The target's only phenylalanine sat on a loop, just after a pair of arginines. From there, the site ran across a short strand to the face of a helix. Our target was a VRR-NUC domain-containing protein, and the binder was a nanobody.

Here is the target sequence: MRRAAKVDSNHADIVSALQAVGCSVQSLAAVGAGCVDLLVGVAGWNVLIEIKDGGRVPSERRFTPAQKAWHREWRGTAHVAESVEQALAIVSAYRSRGRPTGD

And here is the starting nanobody: QVQLVESGGGLVQAGGSLRLSCAASGFTFSDGAMAWFRRAPGKEREFVAAIELRSGLKFYTDSVKGRFTISRDHAKNTVSLQMNSLRPEDTAVYYCAATDYPYGPLTESYLDYWGQGTRVTVSA

Predicted starting complex, target first:
Amino acid sequence: MRRAAKVDSNHADIVSALQAVGCSVQSLAAVGAGCVDLLVGVAGWNVLIEIKDGGRVPSERRFTPAQKAWHREWRGTAHVAESVEQALAIVSAYRSRGRPTGD
Amino acid sequence: QVQLVESGGGLVQAGGSLRLSCAASGFTFSDGAMAWFRRAPGKEREFVAAIELRSGLKFYTDSVKGRFTISRDHAKNTVSLQMNSLRPEDTAVYYCAATDYPYGPLTESYLDYWGQGTRVTVSA
């Protein structure tokens, strides 16, 4: 139970921080098959973010085989965040880019 | 064999500018990212800037935002880092890195290829 709470805490901390800066956040954790953890709406963009625990050793933060396959085959953009700071840097990049070009 | 070669490092006074370049050979990145990391004396290597090659999306660590600009030259398969308003705390060895995964490379463990580094010294 407590081991899951520590992992959930990093996940929850990132979600809370993103919501606090005005992002929409939808968990994709239940999708499986190596899919990323979060769908984030920010400044008109839909942003995919995989969460890793930056407090773990580097080997434990690598992609699993399923995650490697998903990222290799995915024809869109996705990101990795290991901390609140990294997650905020990702969304800041989209805010600085301005609104996406519509169809 | 993929090779990344950095150039443009040197000694500069605070407030000055430098332009770093990273030339990639042996591989053409159509998807993925190129990034700059730096290691200051006595510190761990840290993320500086990155560009996602498909989208052109750019990422910066907070301490360099507004002062550094990452850009790519498709024709020469290079990525550059324009460093303006340099400060003594920017002194570090700067490393070019790359991955062929289509995601932002803010974490060094997801970058597959690394250059040897170029030294930047910013004097007071």

All the structures and binding effects that follow were predicted by a model, and experiments might show something different. Numbering runs sequentially along each chain, with no antibody scheme applied.

At the outset, the binder's CDR2 lay against the target helix bearing Ile90, Ala93 and Arg97, while CDR3 covered target Phe63, His71 and Val80. Each mutant was made from the best design so far, which I'll call the template, and compared with it.

The first mutant combined F59H and Y103F, and it was predicted to bind worse. In the template, Phe59 of CDR2 rested on target His79, Ile90 and Ala93, and Tyr103 of CDR3 on target His71 and Ala78. The mutant could not be placed reliably. A more polar ring at 59 may have suited that largely nonpolar patch poorly, or the missing hydroxyl at 103 may have mattered.

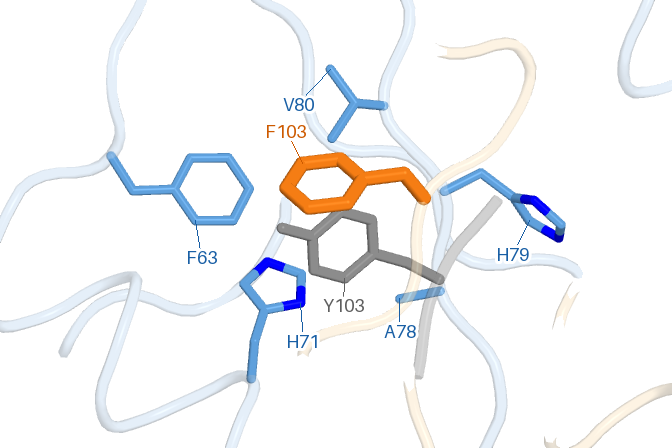
Y103F is shown near target Phe63, His71 and Ala78, with the old side chain gray, the new one orange and target residues blue. Here and below, any dashes link polar atoms that lie close in one sampled model; only those that persist from model to model count as bonds in the text.

Next came P102H with Y110D, a pair the calculation disfavored. Binder Pro102 had leaned on target His71, while Tyr110 had hydrogen-bonded to the backbone of target Arg61 and lain against Arg62, Phe63 and Val80. No dependable complex emerged. Aspartate was perhaps too short to fill in for the tyrosine, but the bulkier histidine could equally have been responsible.

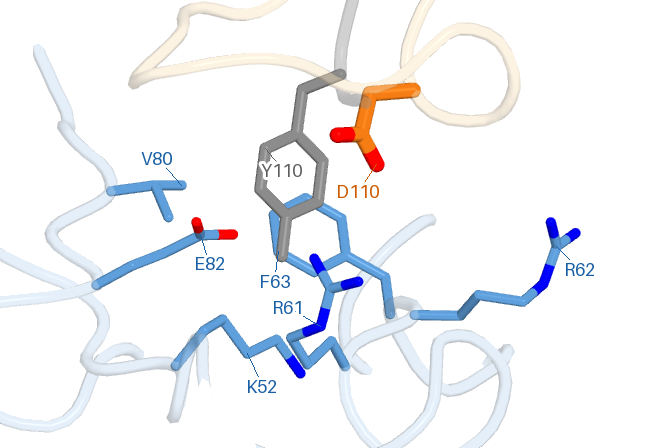
Y110D is shown among target Lys52, Arg61, Arg62, Phe63 and Val80.

With P102G and Y103K, predicted binding stayed about the same, so the template was kept. Binder Gly102 gave up the proline's contact with target His71 and only grazed Ala78. Lys103, however, hydrogen-bonded to the target backbone at His71 and Trp74 and lay along Thr77 and Ala78. A lysine's amino group suits exposed backbone carbonyls, which may have offset the loss of the rings.

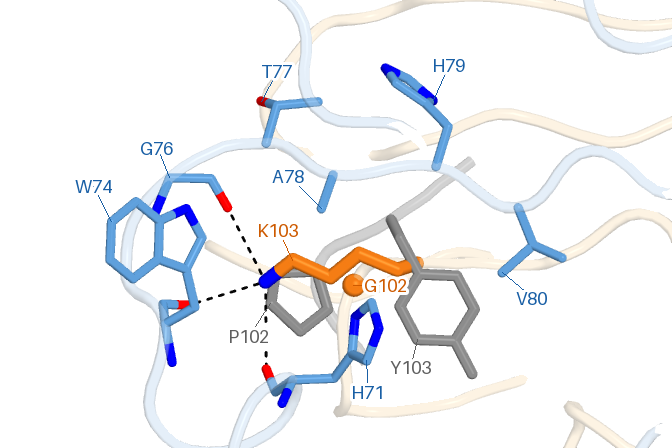
Y103K and P102G appear beside target His71, Trp74, Thr77 and Ala78.

The mutant carrying L57F and G104D was expected to be a weaker binder. The binder's Leu57 had nestled against target Tyr94 and Arg97, and its Gly104 had skimmed Ala78 and His79. Both changes added bulk close to the target, so crowding was plausible, though there was no trustworthy structure to confirm it.

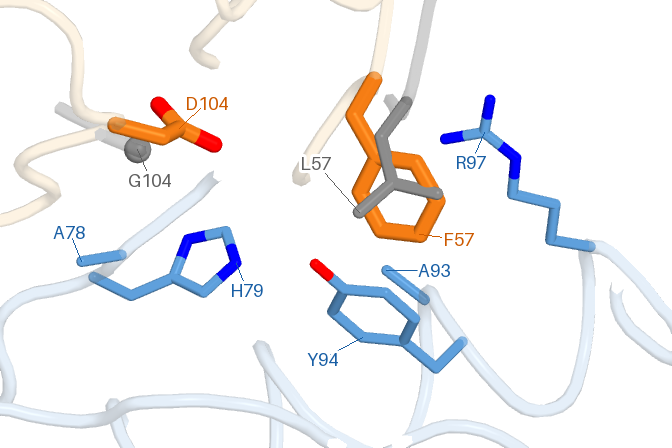
L57F and G104D are drawn with target Ala78, His79, Ala93, Tyr94 and Arg97.

Pairing F59H with P102E was predicted to diminish binding. These changes replaced the phenyl ring on target His79, Ile90 and Ala93 and the proline on target His71, and the model settled on no clear arrangement. Histidine at 59 had now appeared in two disfavored mutants, hinting that this patch preferred a nonpolar ring, although neither tested it alone.

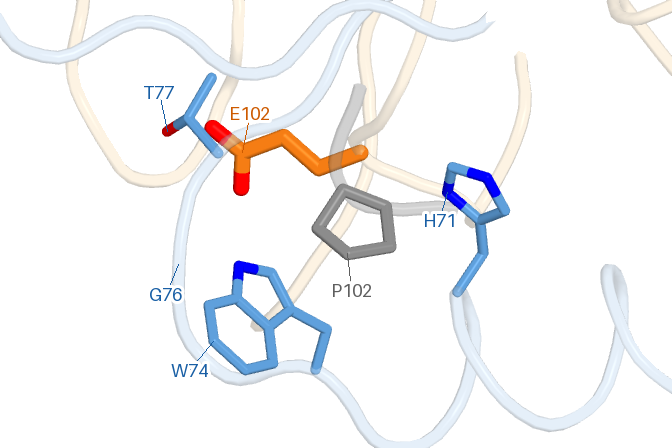
P102E, laid onto the template's pose, is shown near target His71, Trp74, Gly76 and Thr77.

S55D together with L106V left predicted binding essentially unchanged, and neither was carried forward from this mutant. Binder Asp55 kept the serine's backbone hydrogen bond to target Arg97 and added a hydrogen bond to Thr77. The shorter Val106 still met target Gln86 but no longer reached Ile90. Elsewhere, binder Arg54 lost its hydrogen bond to the backbone of target Arg75, and binder Asp100 its salt bridge to target Arg72. Gains and losses apparently cancelled.

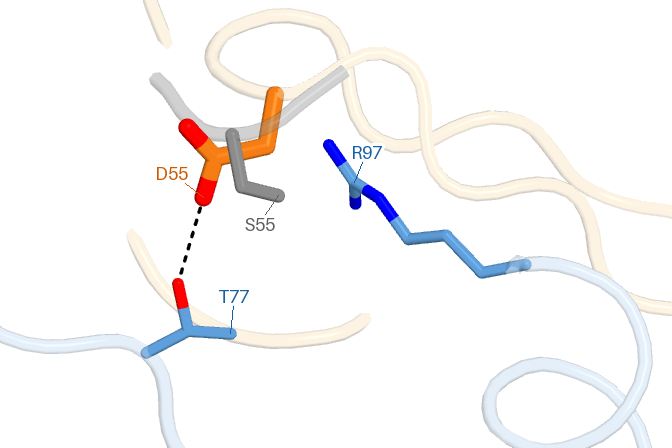
S55D is shown with target Thr77 and Arg97.

S55D together with T107V was predicted to bind better, and this mutant became the template. Binder Thr107 had touched target Glu82; valine, with a methyl in place of the hydroxyl, also reached the nonpolar Val80. Binder Tyr103 gained a backbone-to-backbone hydrogen bond with that same Val80, and the backbone of Leu106 bonded to target Gln86. Asp55 only brushed target Thr77 and Arg97, while the links from binder Arg54 to target Arg75, and from binder Asp100 and Tyr101 to target Arg72, disappeared. My inference is that CDR3 sat more snugly on the strand, though the valine was never tested alone.

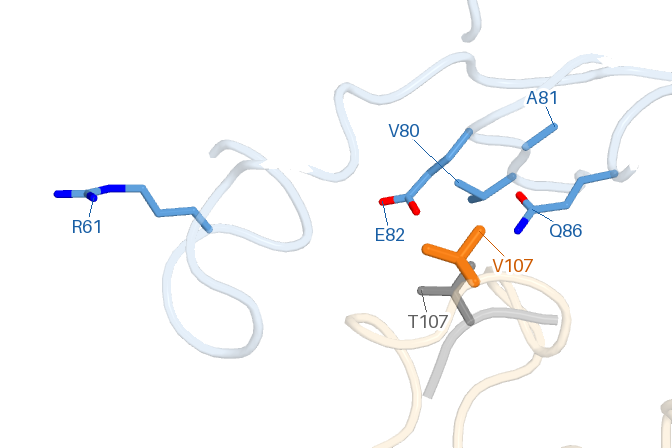
T107V appears with target Val80, Ala81, Glu82 and Gln86.

For L106W with Y110H, the result was a large predicted loss. Binder Leu106 had rested on target Gln86, and Tyr110 on target Lys52, Arg62, Phe63 and Val80. The mutant found no convincing position. Tryptophan may have been too large for the space beside the helix, and histidine may have covered the tyrosine's patch poorly, but the two effects could not be separated.

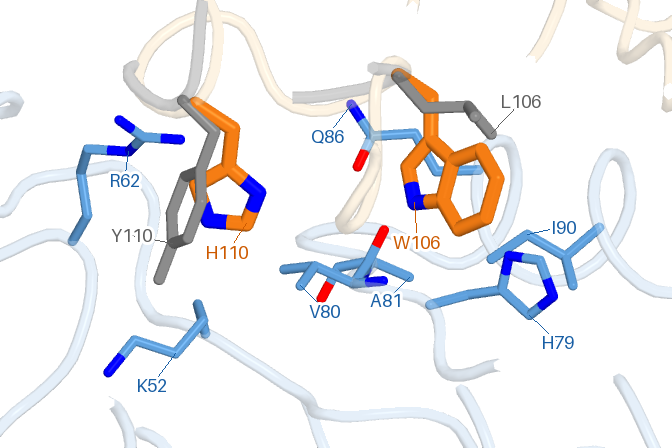
Y110H and L106W, laid onto the template's pose, are shown with target Lys52, Arg62, Val80, Gln86 and Ile90.

The calculation was indifferent to D55Q plus Y110E, and the template stood. Binder Gln55 reached farther than aspartate, hydrogen-bonding to target Thr77 and Arg97. Glu110 kept only Phe63 from among the tyrosine's target partners, and binder Leu57 lost touch with target Ala93. Better polar contacts in CDR2 may have compensated for thinner packing.

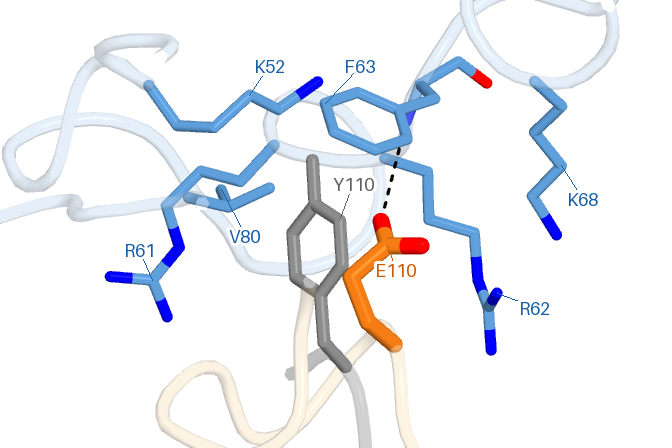
Y110E is drawn among target Lys52, Arg62, Phe63 and Val80.

F59Y and Y103I gave what was expected to be a weaker binder. Binder Phe59 had sat on target His79, Ile90 and Ala93, and Tyr103 on His71, with its backbone bonded to target Val80. With the mutant's placement uncertain, I can only suggest that a hydroxyl at 59 was awkward to bury, or that branched isoleucine disturbed the backbone pairing.

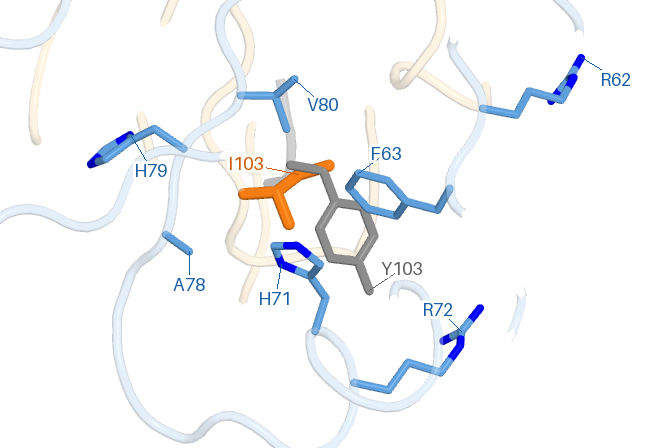
Y103I is shown near target Phe63, His71, Ala78 and Val80.

Combining Y110E with D112Q made little difference to predicted binding, so the template remained. Binder Glu110 gave up the tyrosine's packing against target Arg62 and Val80, but stayed on Phe63 and formed a salt bridge with Lys52. Binder Ser109 also hydrogen-bonded to that lysine, while position 112 made no lasting contact before or after. At this basic edge of the site, charge pairing seemed able to stand in for some aromatic packing.

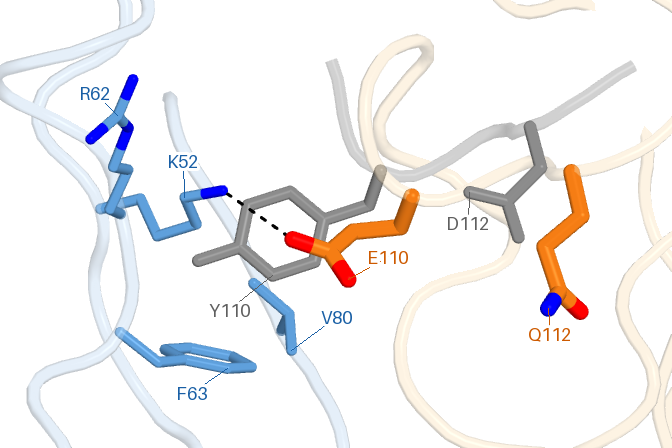
Y110E and D112Q appear with target Lys52, Arg62, Phe63 and Val80.

The mutant with Y103F and L106V was predicted to bind worse. In the template, binder Tyr103 met target His71 and Val80, and Leu106 met Gln86; their replacements could not be located with confidence. L106V had earlier been part of a neutral pair, whereas both mutants containing Y103F were disfavored. That cast some suspicion on losing the hydroxyl, though no specific contact explained it.

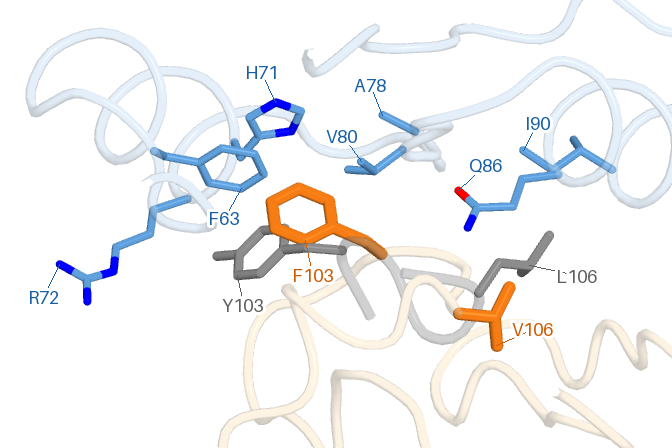
Y103F and L106V are drawn with target Phe63, His71, Val80, Gln86 and Ile90.

Two changes in CDR2, E52L and K58R, were predicted to boost binding, and both entered the template. Binder Glu52 had hydrogen-bonded to target His79, which leucine merely grazed, and position 58 stayed in only faint contact with target Ala93. The new interaction lay elsewhere: binder Asp55 now formed a salt bridge with target Arg97. Removing a nearby negative charge may have let the loop present its aspartate better, but neither change could be credited individually.

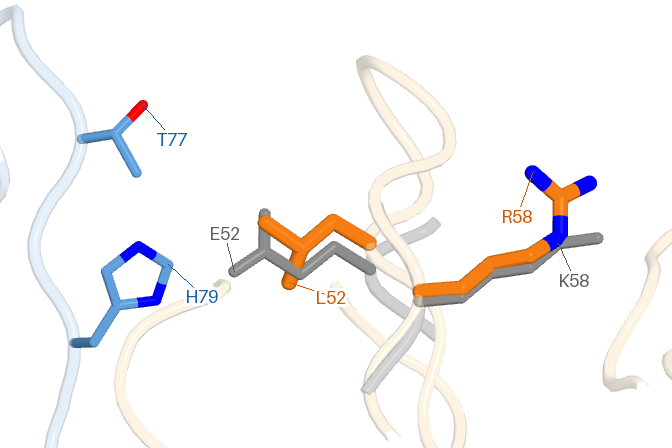
E52L and K58R are shown with target Thr77 and His79.

D55S and R58K, which restored two starting residues, were strongly disfavored by the calculation. Serine could not replace the salt bridge from binder Asp55 to target Arg97, and no reliable complex was found. Since binder Arg58 had scarcely met target Ala93, and lysine had served in earlier templates, the lost charge at 55 was the likelier cause. Serine had also served earlier, so the need for aspartate probably depended on the other changes.

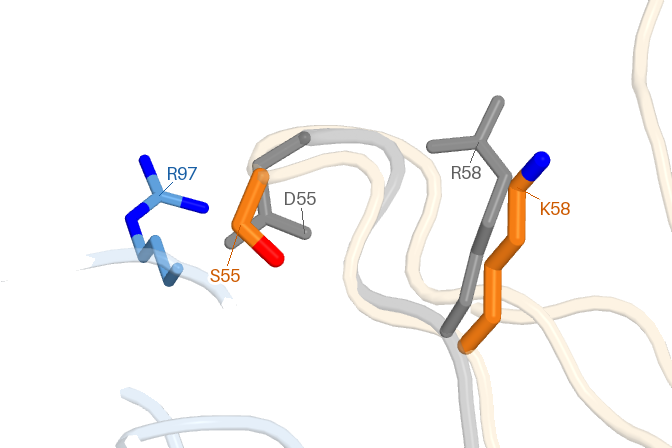
D55S and R58K appear with target Arg97.

T99S with P105A brought a large predicted gain, and this mutant became the template. Neither CDR3 position held a steady contact with the target, before or after. The new contact was between binder Tyr103 and target Val80, which now packed together. Replacing a rigid proline may have let the loop settle onto the strand, but the contacts alone did not explain so large an effect, or say which change produced it.

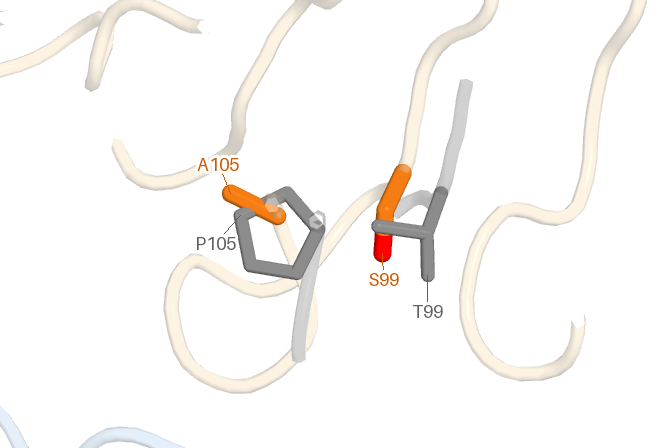
T99S and P105A are shown with no target residue close enough to be drawn.

Y103H and L106M were predicted to diminish binding. Binder His103 kept the backbone bond to target Val80, hydrogen-bonded to His71 and touched Ala78, but lost the tyrosine's packing against Phe63 and Val80. Met106 reached target Ile90 and made a backbone hydrogen bond to Gln86. Binder Tyr110 bonded to the backbone of target Phe63, and the backbone of binder Asp62 to target Glu85, bringing two negative charges close. The lost packing and that repulsion may have outweighed the added bonds.

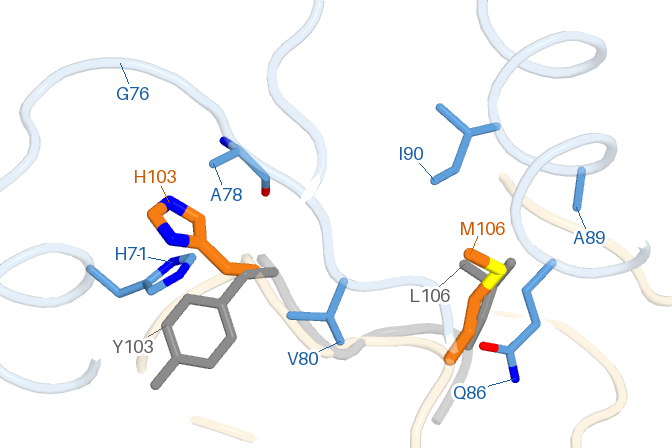
Y103H and L106M are drawn with target His71, Ala78, Val80, Gln86 and Ile90.

With S109R and Y110I, the nanobody was expected to be a weaker binder. Binder Ser109 had hardly met the target; arginine formed a salt bridge with target Glu82 and bonded to the backbone of Arg61, but also approached that residue's positive charge. Ile110 still covered target Phe63 and Val80, without the tyrosine's hydrogen bond to the Arg61 backbone. Repulsion, the missing bond, or both may have cost more than the salt bridge returned.

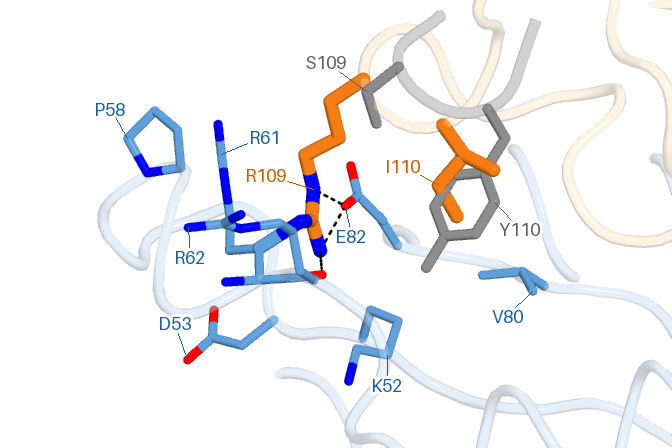
Y110I and S109R are shown among target Arg61, Arg62, Val80 and Glu82.

The best design overall therefore carried E52L, S55D, K58R, T99S, P105A and T107V. It was predicted to bind far better than the starting nanobody, with moderate confidence in its modelled interface.

Here is its sequence: QVQLVESGGGLVQAGGSLRLSCAASGFTFSDGAMAWFRRAPGKEREFVAAILLRDGLRFYTDSVKGRFTISRDHAKNTVSLQMNSLRPEDTAVYYCAASDYPYGALVESYLDYWGQGTRVTVSA

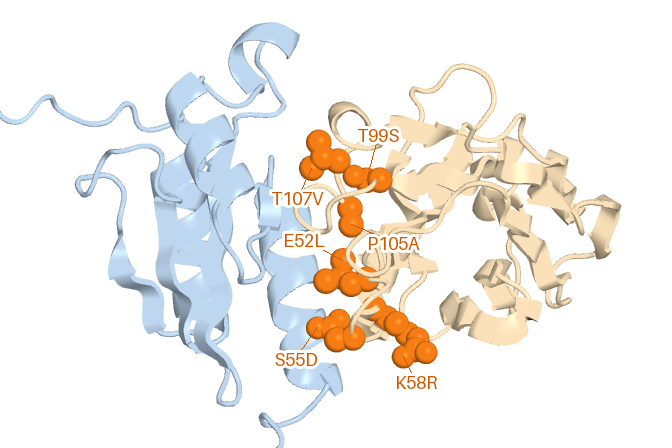
The whole final complex is shown with the target pale blue, the binder pale orange and the side chains that differ from the start as orange spheres.

So what did this target want from a binder? Along its helix, the predictions favored nonpolar side chains, with binder Leu57 on Ala93, Tyr94 and Arg97, Phe59 on Ile90, Ala93 and nearby His79, and Leu106 on Gln86. Polar contacts framed that patch: an acidic Asp55 paired with target Arg97, and framework Thr61 and Lys65 hydrogen-bonded to target Glu85 and Ser92.

Around target Phe63 and Val80, they favored binder Tyr103 with its backbone bonded to the strand, a small nonpolar Val107, and Tyr110 reaching the backbone of target Arg61. Lysine at 103 and glutamate at 110 were tolerated in particular pairings, without gain. Leu52 with Arg58, and Ser99 with Ala105, were favored despite little direct contact, perhaps because they shaped the loops.

The things to avoid were less certain, because every change came with a partner. The predictions went against mutants with more polar rings at binder position 59, extra bulk at 57, 104 or 106, phenylalanine, isoleucine or histidine at 103, and aspartate, histidine or isoleucine at 110. They favored keeping the nonpolar patches covered over adding hydrogen bonds that came with like charges close together.